Designing a nanobody against a Kribbella DUF4241 protein

A methionine flanked by two glycines marks this site on the target, a DUF4241 domain-containing protein from Kribbella. Around it lie acidic loops, arginines and aromatic side chains. All structures and binding outcomes described here come from computation rather than measurement.

Target sequence: MSFDEWLDAEELLEQGAQHRWPERDVSTLEVVEVCHLDLATGRVVAVDPAYFHSFEDARPVVAEVAPGTYPVLLSVVAWPSTEESHRDSRAVTAATLKISDAPVARWEWLDERADGTVLGVGVDAGTACFYDASQRESLALLSEDEDRVEAALFEAADAGFAAVPDASGGTAAVFIGCGMGDGFYPIRIGRDASDRVAMVMIDLELLNHSTGRVDPASNRT

Starting nanobody: QVQLVESGGGLVQAGGSLRLSCAASGRSFDLYSMGWFRQAPGKERESVAAINNILLIKHYADSVKGRFTISRDNSKNTVYLQMNSLKPEDTAVYYCAATRSFDVEKEEYYLYWGQGTQVTVSS

This is the structural model for those sequences.
């Protein structure tokens, strides 16, 4: 798949935008702040939670930012629903860690190489996750509690996200339900005019399967 | 764990119709893409039809295109296979299966399977 055929990152953040689909009604894009993530060292990792206990070394850091607590935004595709099928009417198309309020001046694919490959999240349990690199060992220990991990995975799939607390009551990790399920999801970095990281986005691919945007002027009748 | 139970199989004359149902246990049904597979005696199990959980895109084996229709009703945790214009070569055990993969055509990606229901088409 060529990532240059994917929608611009700004389209994934456009509250209220409407899109057409091959087999579904017109959707509305909802951009929602769902929680905050604590970045004790500012070293952002994005990974499938199934890999917490599978690796001996730290996962590649996808961004380095100032230590702090940052909002997590979900970009949700919302289709019209009947009262009988509310849960099948919403799916996450992007998860974004908002580092600053500065306008994004440009977007780039993480670690894009000459052959067009990029860094991203390989998903085998239908879920992606943001966490601070310092949380790796505590999350690996947490993952030994199978019931707790399973509950968080189902919450993320059902609600779009699940916040995983640390011992101090902060948020150690944020699980993101991947609406398209298992696959590979690239990371986009939004940088401000001073070339500082303003946003870190996992692009969950879903909106790229839309067949076009609805023009607001044509929809005014 | 998701449990899948097929129903609606039976004996039918060639040219007839049957509707298979697959009831899923649990509130997580809408998280899975669903597929129907079949296995005739002495043959490998093959994909028949699949439906994506979010995009609702449908896939069919060439041998059943135009005759079979897959659908799902998430409010009832059920997937259906409407089989029309049945032929003796459609005789098989039909299995319902669930996957979290977007690639719904690969059998190895399906995590949960029903016990199967027999469909027999007499000439």
């Amino acid at each position: 798949m060529s990532f240059d055929e994917w929608l611009d990152a700004e389209e994934l953040l456009e509250q209220g935008a409407q899109h057409r689909w091959p087999e579904r009604d017109v959707s509305t894009l909802e951009v929602v702040e769902v929680c905050h993530l604590d970045l004790a060292t500012g070293r952002v990792v994005a990974v499938d939670p199934a890999y917490f206990h599978s690796f001996e070394d730290a996962r590649p850091v996808v961004a380095e930012v100032a230590p702090g607590t940052y909002p997590v935004l979900l970009s949700v595709v919302a289709w019209p629903s009947t009262e009988e099928s509310h849960r099948d009417s919403r799916a996450v198309t992007a998860a974004t860690l908002k580092i600053s309020d500065a306008p994004v001046a440009r977007w780039e694919w993480l670690d894009e190489r000459a052959d067009g490959t990029v860094l991203g999240v390989g998903v085998d349990a239908g879920t992606a996750c943001f966490y601070d690199a310092s949380q790796r060992e505590s999350l690996a220990l947490l993952s030994e509690d199978e019931d707790r991990v399973e509950a968080a995975l189902f919450e993320a799939a059902d609600a779009g996200f699940a916040a995983v607390p640390d011992a101090s009551g902060g948020t150690a990790a944020v699980f993101i339900g991947c609406g398209m399920g298992d696959g590979f999801y690239p990371i986009r970095i939004g940088r401000d005019a001073s070339d500082r990281v303003a946003m870190v986005m996992i692009d969950l691919e879903l909106l790229n399967h839309s067949t076009g945007r609805v023009d607001p002027a044509s929809n005014r009748t | 764990q998701v449990q899948l139970v097929e129903s609606g199989g039976g004996l039918v004359q060639a040219g007839g119709s049957l509707r298979l149902s697959c009831a899923a246990s649990g509130r997580s049904f809408d998280l899975y893409s669903m597929g129907w597979f079949r296995q005739a005696p002495g043959k490998e199990r093959e994909s028949v039809a699949a439906i994506n959980n979010i995009l609702l895109i449908k896939h069919y084996a060439d041998s059943v295109k135009g005759r079979f229709t897959i659908s799902r009703d998430n409010s009832k945790n059920t997937v259906y296979l409407q089989m029309n214009s049945l032929k003796p070569e459609d005789t098989a055990v039909y299995y319902c299966a669930a996957t979290r993969s977007f690639d719904v055509e690969k059998e190895e990606y399906y995590l949960y399977w029903g016990q199967g229901t027999q469909v027999t088409v007499s000439s």

Residues are numbered sequentially along each chain, not by an antibody scheme. At the start, the binder's CDR1 loop meets target Arg87 and Phe154, CDR2 lies against Trp21, Arg24 and Trp79, and CDR3 reaches Met180 and Asp182. Each step changes the binder and is compared with the template, the best design so far.

Step 1. Q: Is D30E predicted to favour binding or disfavour it? A: Neither, it seems, so the template stands. In CDR1, both Asp30 and the longer glutamate rest against target Arg87 and form a salt bridge with it. Glu30 also approaches the like-charged target Asp158, while binder Arg100 gains a salt bridge to target Asp182. Either acid appears to serve.

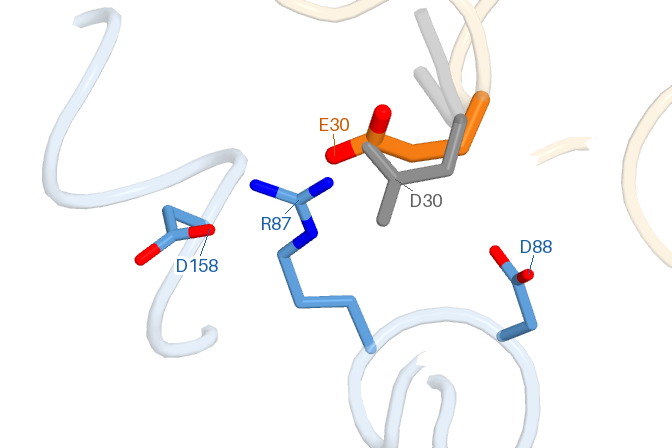
D30E near target Arg87, Asp88 and Asp158, with the old side chain gray, the new one orange and target residues blue. Each close-up shows one of several predicted models, with close polar atoms joined by dashes; only those that persist from model to model count as bonds in the text.

Step 2. Q: Assume S28T and K106E are introduced. Is binding predicted to drop? A: No, it is predicted to rise, and both enter the template. Thr28 in CDR1 lies against target Phe154, as serine does, while position 106 in CDR3 has no lasting target contact either way. Threonine's extra methyl may suit the aromatic ring, but neither substitution can be credited alone.

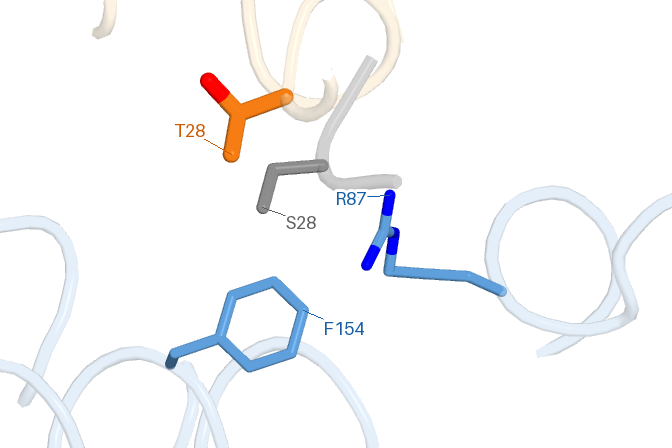
S28T with target Arg87 and Phe154.

Step 3. Q: True or false: L56W costs the binder some predicted binding. A: True, so Leu56 stays. Leucine and tryptophan at this CDR2 position both lean on target Arg24. The larger ring finds no additional partner here, and the contacts do not explain the loss.

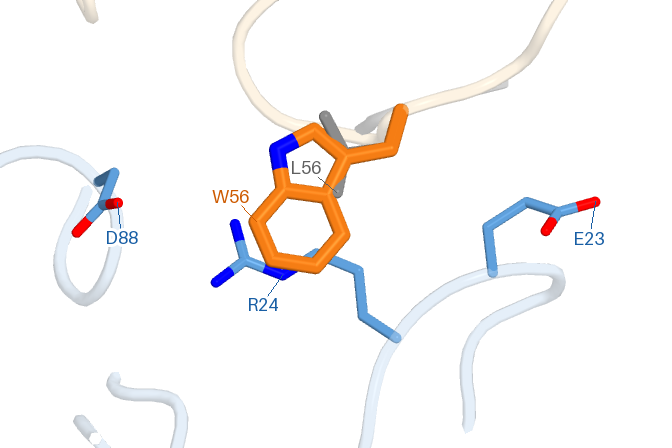
L56W with target Glu23, Arg24 and Asp88.

Step 4. Q: Is R100K with F102Y favourable or unfavourable for modelled binding? A: Strongly unfavourable, and the template is unchanged. In its CDR3, Arg100 hydrogen-bonds to the backbone of target Ala125, Phe102 nestles against target Met180 and His209, and both make backbone hydrogen bonds with target Asp182. The variant cannot be placed reliably. Lysine offers fewer hydrogen-bonding groups and tyrosine adds a hydroxyl, so either could upset the fit.

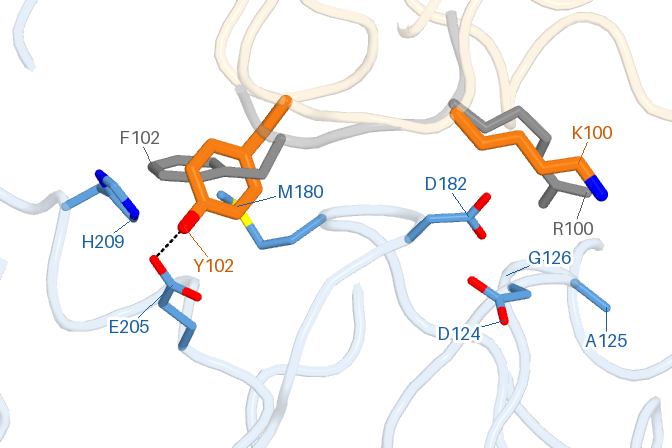
R100K and F102Y with target residues including Ala125, Met180, Asp182 and His209.

Step 5. Q: If the N52D variant were built, would it be expected to bind better than the template? A: Most likely, yes, and it becomes the template. Neither asparagine nor aspartate at this CDR2 position holds a steady contact with the target, and binder Phe102 loses its packing against target His209. The contacts leave the gain unexplained, though an effect on loop shape is possible.

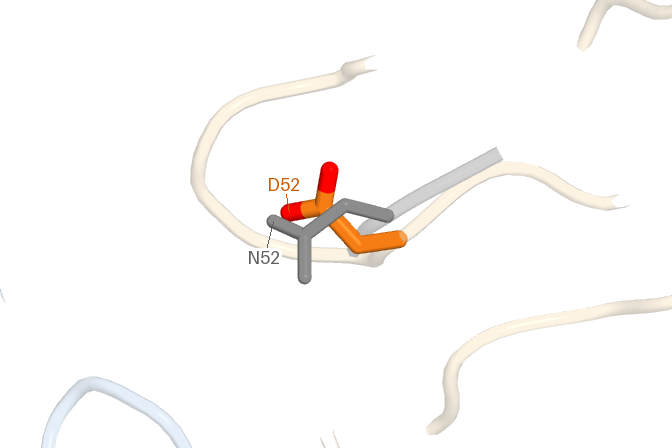
N52D, with no target residue near enough to draw.

Step 6. Q: Do D30S and I54V together tend to improve or spoil computed binding? A: They tend to spoil it, and neither is kept. Ser30 gives up the salt bridge to target Arg87 and only grazes Asp88. In CDR2, Val54 keeps isoleucine's backbone hydrogen bond to target Arg24 and its contacts with Trp79 and Leu206, but trades Ala91 for Gly179 and Met180. The lost charge pair is a plausible cause, although the smaller valine may contribute.

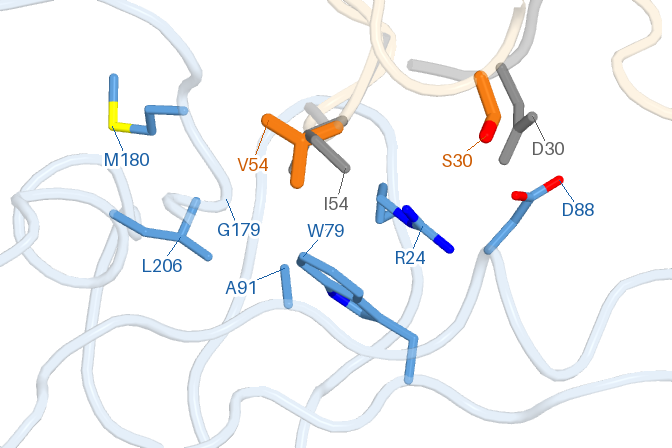
I54V and D30S with target residues including Arg24, Trp79, Asp88 and Met180.

Step 7. Q: Does D30Q with F102A favour or disfavour predicted binding? A: It disfavours it heavily, so the template stays. No dependable bound arrangement emerges. Glutamine lacks the charge that pairs Asp30 with target Arg87, and alanine lacks the ring that Phe102 sets against target Met180. Either loss could matter.

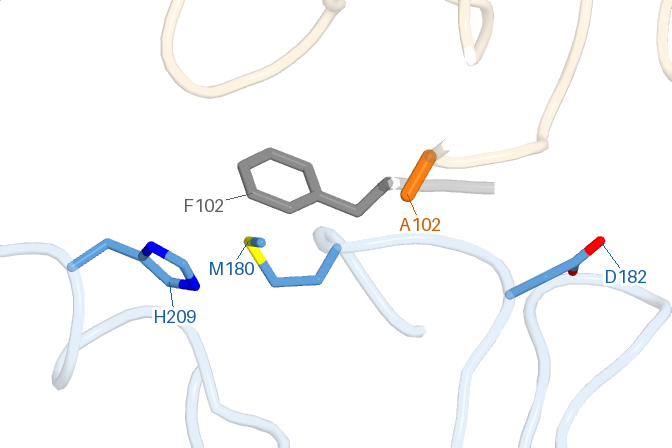
F102A with target Met180, Asp182 and His209.

Step 8. Q: Suppose L56K and R100K are introduced. Is binding predicted to drop? A: Yes, steeply, and both are discarded. In the template, Leu56 only brushes target Glu23, whereas Arg100 lies against target Asp182 and shares a backbone hydrogen bond with it. The variant's placement is uncertain. A second large loss involving R100K casts suspicion on it without isolating it.

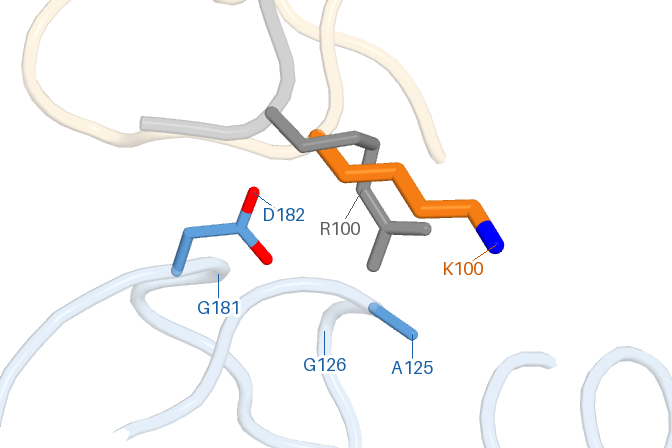
R100K with target Ala125, Gly126, Gly181 and Asp182.

Step 9. Q: True or false: S101K costs the binder some modelled binding. A: False; binding stays about level, and the template keeps serine. In CDR3, Lys101 skims target Asp182 just as Ser101 does. Binder Arg100 gains a salt bridge to Asp182 and a hydrogen bond to the backbone of target Asp124, and Phe102 regains target His209, all without clear benefit.

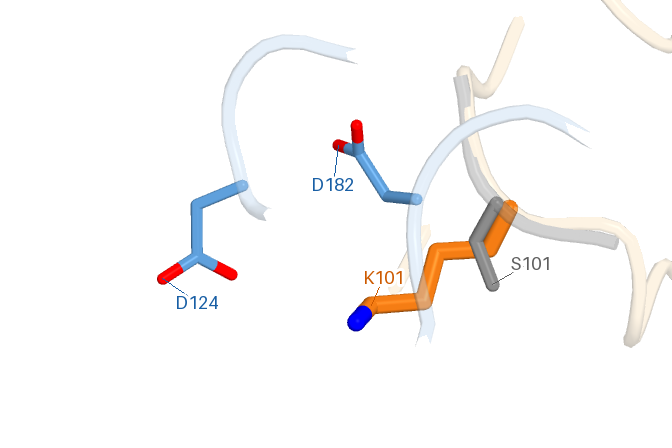
S101K with target Asp124 and Asp182.

Step 10. Q: Is L56W with S101K favourable or unfavourable for predicted binding? A: Favourable, and both join the template. Trp56 replaces a marginal contact with target Glu23 by packing against Arg24 and Asp88, and Lys101 settles onto target Asp182. Binder Arg27 and Ile57 pick up target Phe154 and Pro22 respectively, although Asp30 nears the like-charged Asp88. Neither substitution helps alone in steps 3 and 9, so tryptophan's value may depend on Lys101, Asp52 or both.

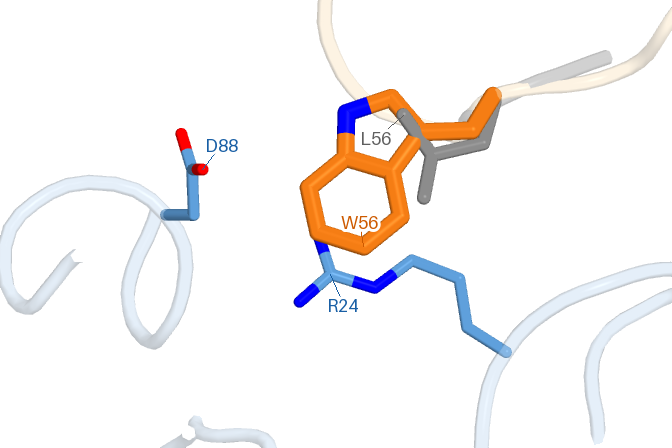
L56W with target Arg24 and Asp88.

Step 11. Q: Would a variant with N53T and F102D be expected to outbind the template? A: No, it would probably fall far short, and it is set aside. Asn53 in CDR2 lightly touches target Gly179, Met180 and Gly181, while Phe102 rests on Met180 and His209 and bonds to the Met180 backbone. The variant has no trustworthy pose. Aspartate plausibly suits this spot poorly, putting negative charge beside a methionine in an acidic loop, but Thr53 may share the blame.

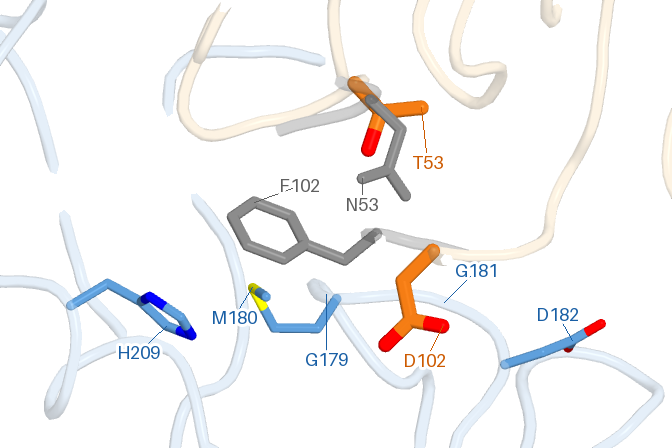
N53T and F102D with target Gly179, Met180, Gly181, Asp182 and His209.

Step 12. Q: Do L55I and F102A tend to improve or spoil computed binding? A: They spoil it badly, and the template holds. Leu55 in CDR2 sits among target Trp21, Trp79, Leu206 and His209, the last shared with binder Phe102. The variant cannot be positioned with confidence. Isoleucine's branching may fit this largely hydrophobic cluster less well, though losing the phenyl ring could be enough.

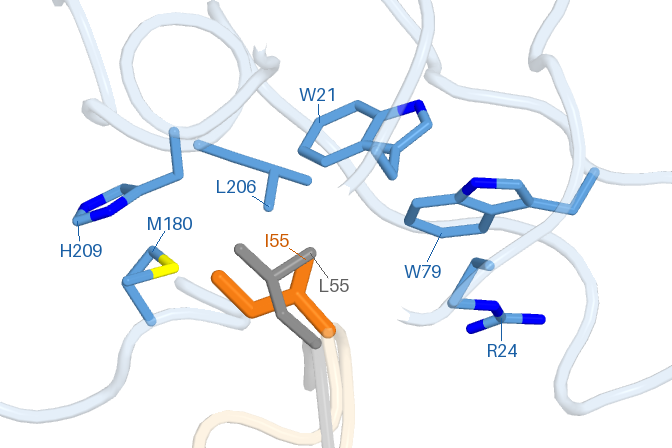
L55I with target residues including Trp21, Trp79, Leu206 and His209.

Step 13. Q: Does R27Y with R100N favour or disfavour predicted binding? A: It strongly disfavours it, and neither is adopted. Tyr27 in CDR1 scarcely reaches target Phe154, against which arginine packs. Asn100 still hydrogen-bonds to target Asp182 but loses the salt bridge and the bond to the Asp124 backbone. Binder Trp56, Ile57 and Lys101 also lose contacts. This suggests that a neutral amide cannot replace arginine in this acidic patch, although Tyr27 may contribute.

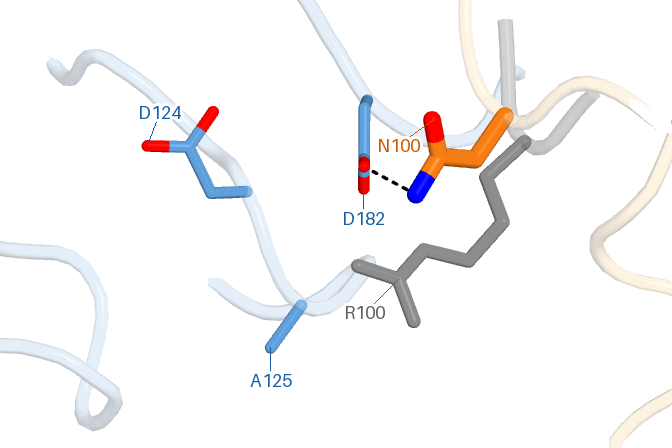
R100N with target Asp124, Ala125 and Asp182.

Step 14. Q: Assume R27L and D30Y are introduced. Is binding predicted to drop? A: Yes, so the template remains. Leu27 loses arginine's hold on target Phe154, and binder Thr28 lets go too. Tyr30 lies against target Arg87 and Asp88 and hydrogen-bonds to Asp158, but cannot form aspartate's salt bridge. Binder Ile57 and Arg100 each lose a contact as well, and the new interactions apparently fail to compensate.

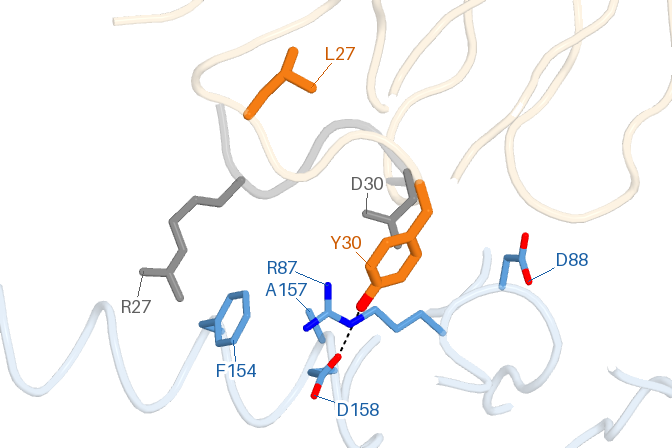
D30Y and R27L with target Arg87, Asp88, Phe154, Ala157 and Asp158.

Step 15. Q: True or false: D30T with L55N costs the binder some predicted binding. A: True, a great deal, and both are dropped. The variant finds no reliable pose. Threonine removes the charge facing target Arg87, and asparagine puts a polar amide where leucine meets target Trp21, Trp79, Leu206 and His209. Both changes plausibly hurt.

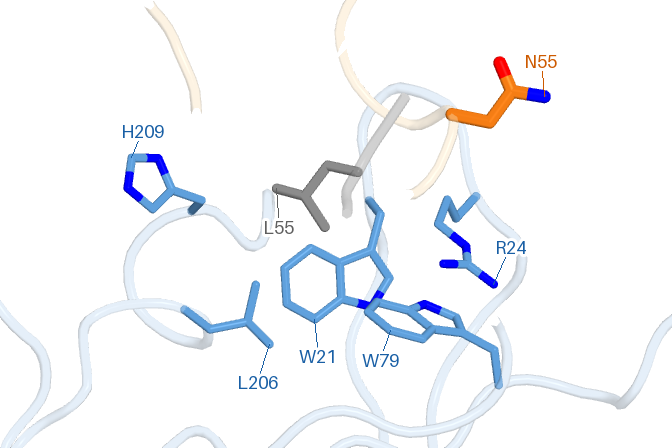
L55N, laid onto the template's pose, with target Trp21, Arg24, Trp79, Leu206 and His209.

The best design is the template from step 10, carrying S28T, N52D, L56W, S101K and K106E. It is predicted to bind far better than the start, and its interface is modelled with confidence.

Final nanobody: QVQLVESGGGLVQAGGSLRLSCAASGRTFDLYSMGWFRQAPGKERESVAAIDNILWIKHYADSVKGRFTISRDNSKNTVYLQMNSLKPEDTAVYYCAATRKFDVEEEEYYLYWGQGTQVTVSS

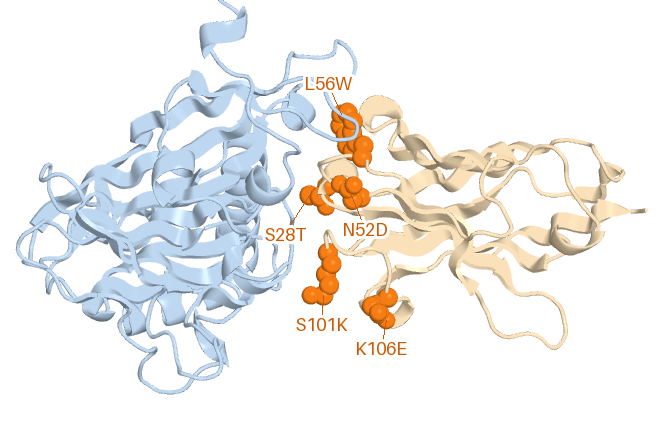
The final complex, with the target pale blue, the binder pale orange and side chains that differ from the start as orange spheres.

In CDR3, the predictions favour arginine at 100 facing target Asp124 and Asp182, and phenylalanine at 102 against target Met180 and His209. Every variant replacing either fares far worse, although each carries a second substitution. In CDR2, they favour hydrophobic Ile54 and Leu55 against target Trp79 and Leu206, with Trp56 on target Arg24 when accompanied by Asp52 and Lys101. In CDR1, they favour an acid at 30 for target Arg87, with Arg27 and Thr28 against target Phe154. They argue against neutralising position 30, making position 55 polar, replacing the ring at 102, or assuming that lysine can stand in for Arg100.